Design review of a minibinder against the ANTAR domain-containing protein from Pedococcus bigeumensis

Target sequence: MRIMNDNRNGSAVSEGDRLIAMATGVLMAWLGMNAPRAEKCLRRIAALMETRPADLALYLVDLAEKEAAAVGRDRADSGDAER

Starting binder sequence: SKLEKIVKKIMKEKDPEAIADLAQEFLEALKEGPEEDEEENEEDIETAEDFLKLYKKAVKERKKKPEDKLESLISSMMQYIKRLFEKIAKKQNQ

Folding the sequences together gives this model.
Amino acid sequence: MRIMNDNRNGSAVSEGDRLIAMATGVLMAWLGMNAPRAEKCLRRIAALMETRPADLALYLVDLAEKEAAAVGRDRADSGDAER
Amino acid sequence: SKLEKIVKKIMKEKDPEAIADLAQEFLEALKEGPEEDEEENEEDIETAEDFLKLYKKAVKERKKKPEDKLESLISSMMQYIKRLFEKIAKKQNQ
């Protein structure tokens, strides 16, 4: 499956649309909701924060990546990071 | 009212964890009240619950590994949480 990596013309998929789809999946997992509701949630929070949905989506994807990395660290030590 | 008192504390608070605790307290107090709110308020409340869950995740990650980008996100979320919860509290009082 080859995707055009240049969005010159004729490409239907934008990077923003891909980010929104990824963040929707993150929200489905974190909040336990179906895809339509998760996308609505993403767009409403983006509107609330006065940012584009794709921009918020990038933050959420980044946060999900950090959470996955933290799981790896937690297994390395029992850690008293709670304070 | 109880909701207004909580919102006033949220508006003055600067500590991200304290804001999360107060916002949670606000939502719990809201559930104790009547559930016959308008559909408009219902959507705002649903958004607030979802937003708070995301905010808590960001704050949790910041506690483990502070980072400028994450701090900026949290600061922005704090501003809009305050706005949204104030809006809900006003509608509940009217």

All structures here were predicted, and every binding outcome was computed from them rather than measured.

1. K57R/A58I/Y80T increased predicted affinity over the starting design. On binder helix 3, R57 kept the lysine's packing against target W30 and its salt bridge to target E67, while I58 grazed target L60 as well as L63. On helix 4, the smaller T80 still lay against target L48 and M49 but gave up the tyrosine's hydrogen bonds to E50 and the M49 backbone. Binder R83 traded its salt bridge to target E50 for a hydrogen bond to the L48 backbone, and binder F51 lost its packing on L48. These mixed changes did not single out a cause. All three replacements were carried forward.

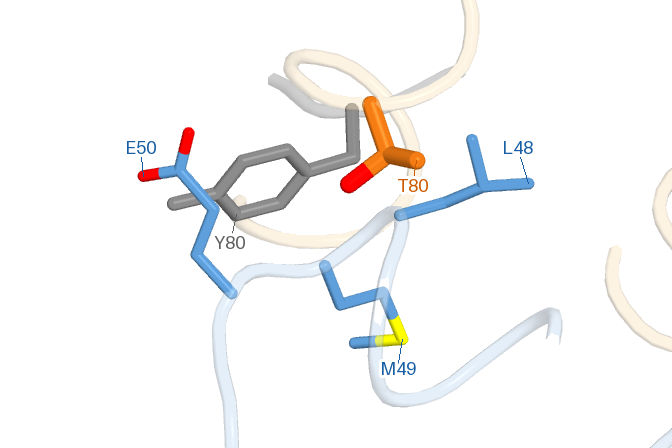
Y80T beside target L48, M49 and E50, with the old side chain in gray, the new one in orange and target residues in blue. Here and below, any dashes link polar atoms that lie close in one sampled model; the text counts only contacts that most of the models share.

2. E46L/F51W was expected to be a weaker binder than the best design so far. On helix 3, F51 had rested against target I45 and M49, whereas tryptophan only brushed I45, suggesting that the larger ring fitted poorly. Binder L46 also lost the glutamate's faint contacts with target R37 and R44. Neither replacement was kept.

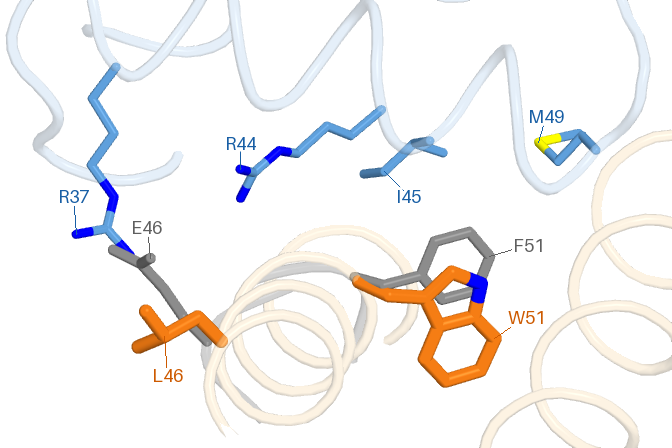
F51W and E46L with target R37, R44, I45 and M49.

3. With R62Y/K69M/Q79R, the modelled interaction got stronger. K69, on binder helix 4, had made no lasting contact, but methionine packed against target Y59 and D62. A flexible nonpolar chain suits a tyrosine ring, making this the likeliest source of the gain, although it was not tested alone. Binder positions 62 and 79 had no stable target partner before or after. This mutant became the best design so far.

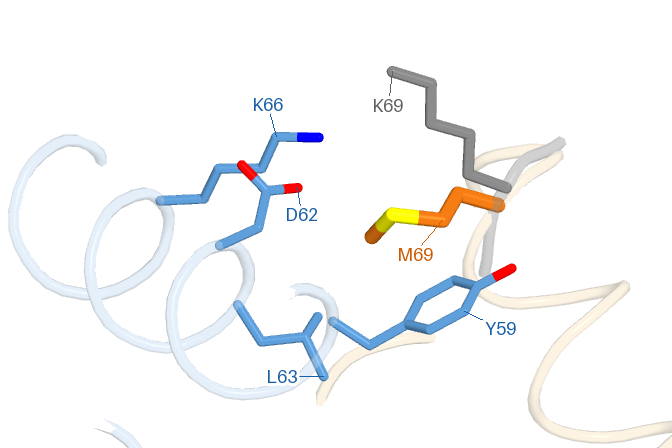
K69M with target Y59, D62, L63 and K66.

4. D50R/K53Q/M77V sharply decreased predicted affinity and was discarded. The mutant could not be placed reliably on the target, so only the old contacts offered clues. Binder D50 had formed a salt bridge with target R37 and packed on C41, and an arginine there might have repelled R37. The binder's M77 packing on target M49 and the light touch of its K53 on target L31 were also at risk.

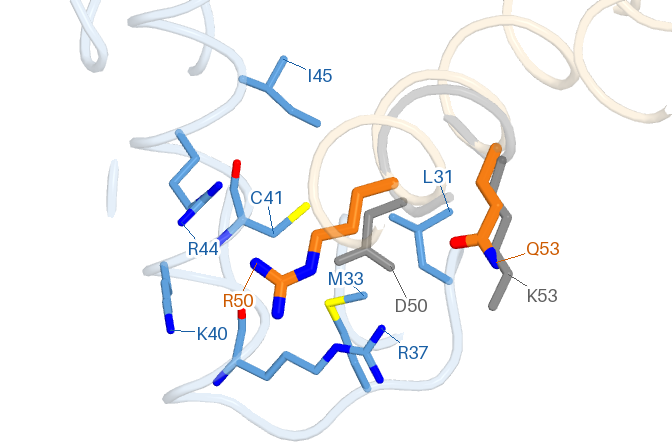
D50R and K53Q, laid onto the earlier design's pose, with target L31, M33, R37, K40, C41, R44 and I45.

5. F51W/K53H/E61K was expected to reduce affinity and was not kept. Binder K61 looked favorable locally, replacing a like-charge approach to target E67 with a salt bridge and packing on target W30 and L63. Binder H53, like the lysine, only grazed target L31. However, W51 again lost target M49 and kept little contact with I45, which may have outweighed any benefit from the new charge pair.

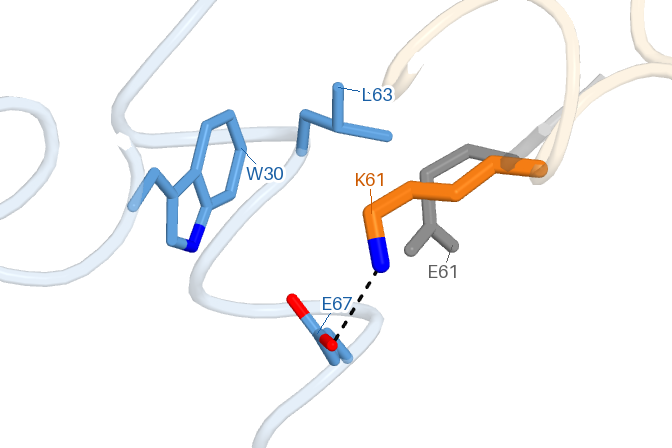
E61K with target W30, L63 and E67.

6. The modelled interaction got much weaker with E46D/R57A. In the best design so far, E46 formed a salt bridge with target R37, while R57 lay against target W30 and paired with target E67. Neither new residue held a contact. Aspartate kept the charge but apparently lacked the reach, and alanine offered neither length nor charge. The two losses could not be weighed separately, and both replacements were dropped.

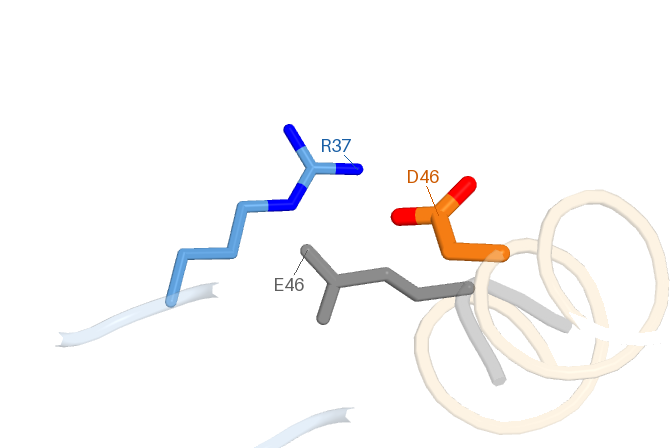
E46D with target R37.

7. E43D/L54F decreased predicted affinity and was set aside. Shortening binder E43 on helix 3 removed its packing and salt bridge with target R44. Binder L54 had sat among target L27, W30 and L60; phenylalanine kept both leucines but exchanged W30 for I45. Elsewhere, binder F51 gained target L48 and binder T80 lost target M49. Either the missing charge pair or the rearranged packing could have been responsible.

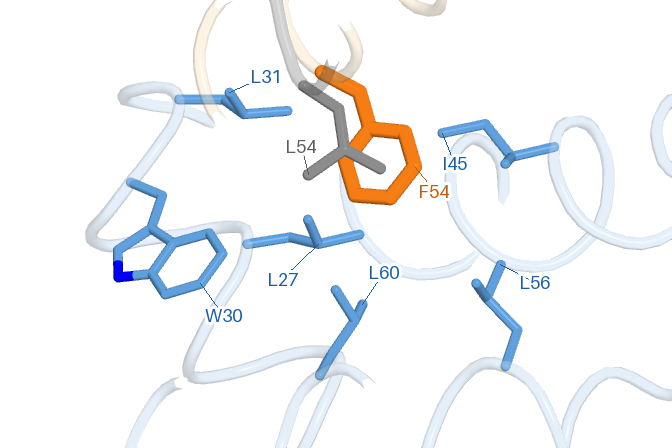
L54F with target L27, W30, L31, I45, L56 and L60.

8. D50Q/K64N left predicted affinity about the same. Binder Q50 lost the salt bridge to target R37 but stayed against C41 and added packing on M33, while binder N64 lost a marginal contact with target E67. The charge at position 50 therefore seemed dispensable, perhaps because new packing compensated. The best design so far remained mutant 3.

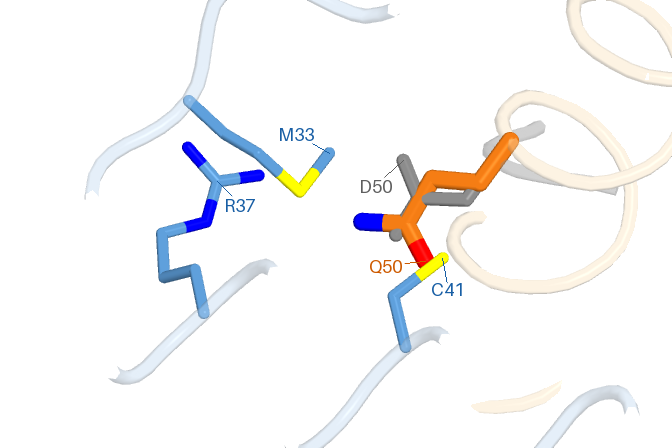
D50Q with target M33, R37 and C41.

9. D50S/L84I was expected to be a much weaker binder. The short S50 lost the salt bridge to target R37 and scarcely reached C41, with none of the extra packing that glutamine had supplied. On binder helix 4, I84 made fuller contact with target L48 than leucine had. The contacts thus pointed toward position 50, though a cost from isoleucine could not be excluded. Neither replacement was retained.

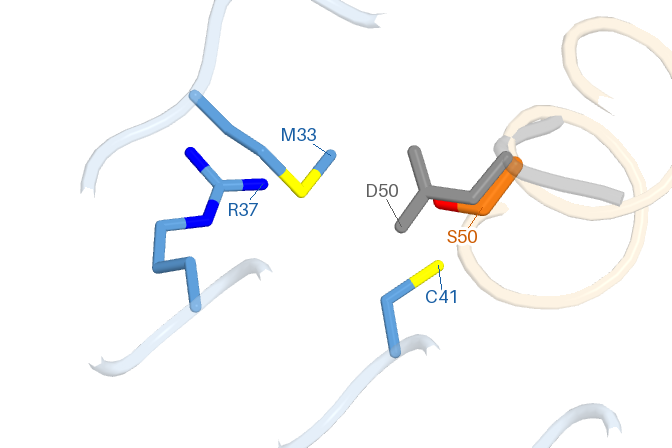
D50S with target M33, R37 and C41.

10. Predicted affinity fell steeply with F51H/M77Q. Both original binder residues had packed on target M49, from helices 3 and 4 respectively. Afterwards, H51 held only target I45 and Q77 had no persistent contact, suggesting that polar side chains suited this hydrophobic patch poorly. New contacts from binder D50, M69 and R83 to target M33, K66 and E50, respectively, did not make up the loss, and the mutant was dropped.

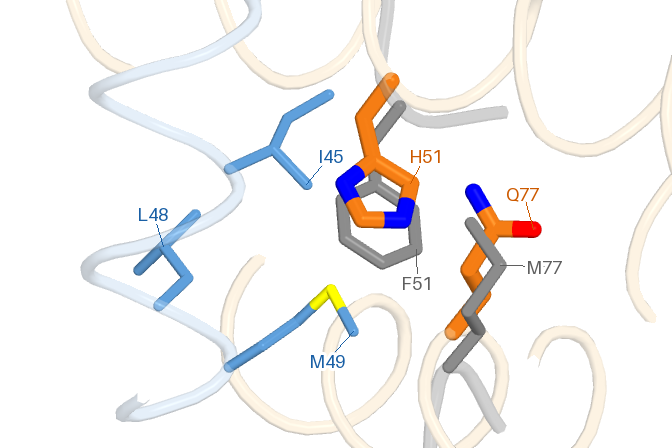
F51H and M77Q with target I45, L48 and M49.

11. T47K/K53W made the modelled interaction far weaker, and no dependable arrangement of the complex emerged. T47, on binder helix 3, had packed against target R44 and hydrogen-bonded to it. Lysine would have put a long, positive side chain beside that arginine, a plausible source of trouble. Tryptophan also added bulk where binder K53 had only skimmed target L31. Both replacements were rejected.

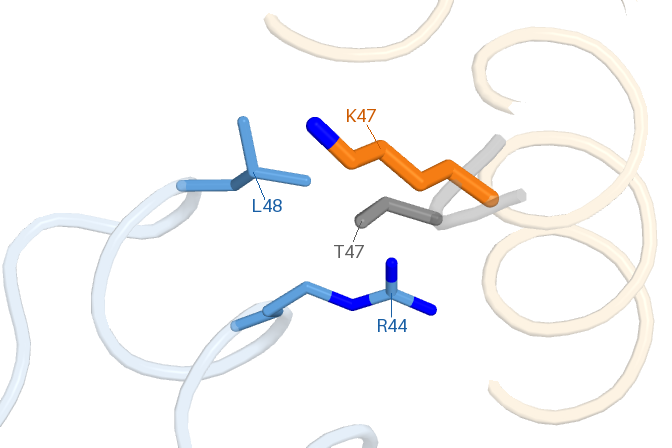
T47K with target R44 and L48.

12. T47W/R57Y/R83A was expected to reduce affinity greatly and was not carried forward. Its position on the target was too uncertain for new contacts to be read. Tryptophan may have crowded target R44, where the threonine had fitted. Tyrosine could not reproduce the binder's R57 salt bridge to target E67, nor could alanine supply the R83 side chain's hydrogen bond to the backbone of target L48.

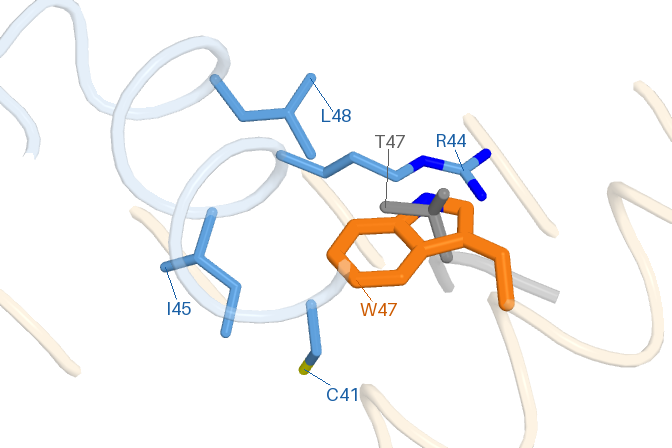
T47W with target C41, R44, I45 and L48.

13. T47D/M77V/L84I brought a large decrease in predicted affinity, again without a trustworthy bound structure. Aspartate might have seemed a good partner for target R44, so charge alone did not explain the result. Valine may have been too short to replace binder M77 against target M49, and all three new residues generally favor helices less than methionine or leucine do. No single cause could be assigned, and the mutant was discarded.

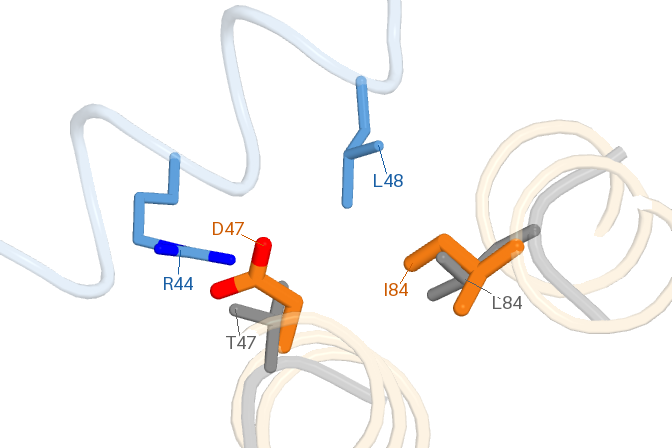
T47D and L84I, laid onto the earlier design's pose, with target R44 and L48.

14. E46S/L54K/L84F was expected to be a far weaker binder, and the prediction did not settle on a credible complex. Lysine at binder position 54 would have carried a charge into the nonpolar patch of target L27, W30 and L60, probably at considerable cost. Serine also removed the acid that had paired with target R37, while phenylalanine enlarged a side chain near target L48. None of these replacements was kept.

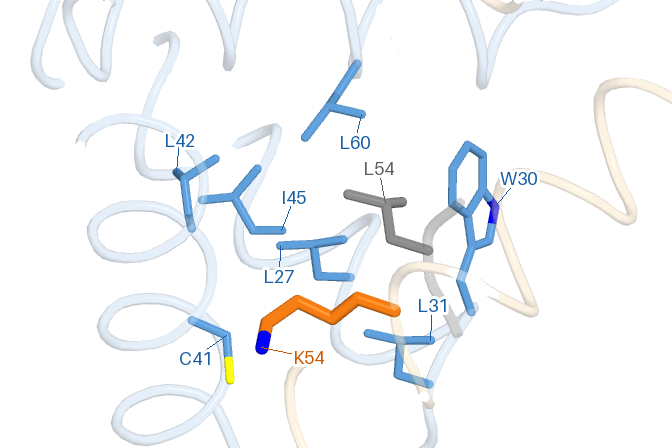
L54K with target L27, W30, L31, C41, L42, I45 and L60.

15. With D50I/L70V/L73V, the modelled interaction got weaker. Binder I50 still packed on target C41 but could not form the salt bridge to R37. On helix 4, L70 had rested on target L63, whereas the shorter valine only brushed Y59 and L63; binder V73 preserved the contact with Y59. The lost charge pair and thinner packing may both have contributed, and the mutant was set aside.

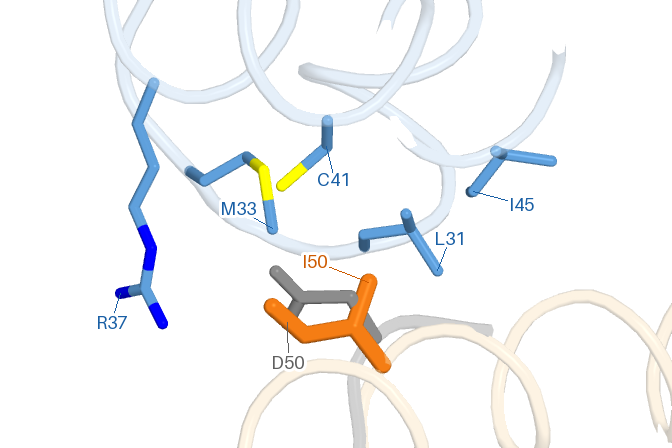
D50I with target L31, M33, R37, C41 and I45.

16. G33L/F51M was expected to enhance affinity over the best design so far. Binder M51 packed on target I45 and M49, just as phenylalanine had, and binder position 33, in a loop, held no consistent target contact as either residue. The contacts therefore did not explain the gain. Flexible methionine may have fitted the patch better, but an indirect effect of the loop replacement was also possible. Both were kept.

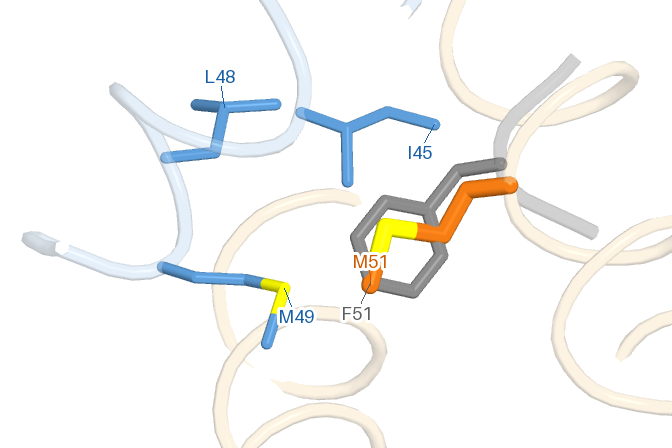
F51M with target I45, L48 and M49.

The best design overall was mutant 16, which carried G33L/F51M/K57R/A58I/R62Y/K69M/Q79R/Y80T. Its interface was predicted with confidence, and it was expected to be a much stronger binder than the starting design.

Final binder sequence: SKLEKIVKKIMKEKDPEAIADLAQEFLEALKELPEEDEEENEEDIETAEDMLKLYKRIVKEYKKKPEDMLESLISSMMRTIKRLFEKIAKKQNQ

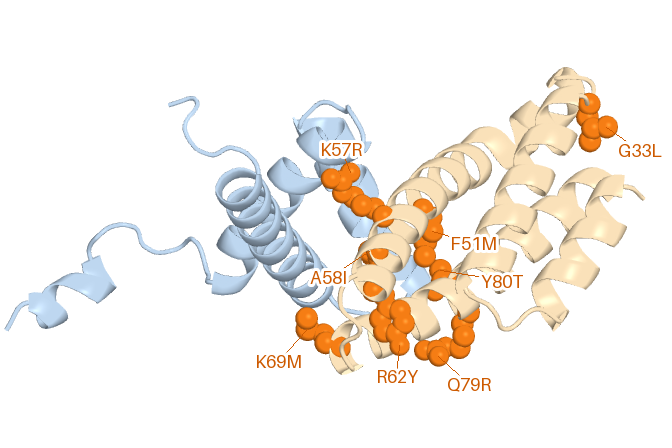
The whole final complex, with the target in pale blue, the binder in pale orange and side chains that differ from the start as orange spheres.

The predictions favored a nonpolar center built from binder helices 3 and 4. Leucine at 54 suited target L27, W30 and L60, methionine at 51 covered target I45 and M49, and methionine at 77 also met M49. Binder M69, L70 and L73 extended the packing across target Y59, D62 and L63, while binder T80, R83 and L84 gathered around target L48.

Around that center, the predictions favored long, complementary charged side chains: glutamates at binder 43 and 46 for target R44 and R37, and arginine at 57 for target W30 and E67. The binder's own E67 paired with target K66 but was never varied. Binder position 50 did best with aspartate or glutamine. Threonine at 47 seemed worth retaining, although it was not among the final design's main contacts, because every mutant that replaced it fared far worse.

Since replacements always came in groups, the cautions remained inferences. The predictions disfavored mutants that shortened the binder's acids at 43 or 46, removed the positive charge at 57, placed tryptophan or histidine at 51, put phenylalanine or lysine at 54, or exchanged M77 for a shorter or more polar side chain.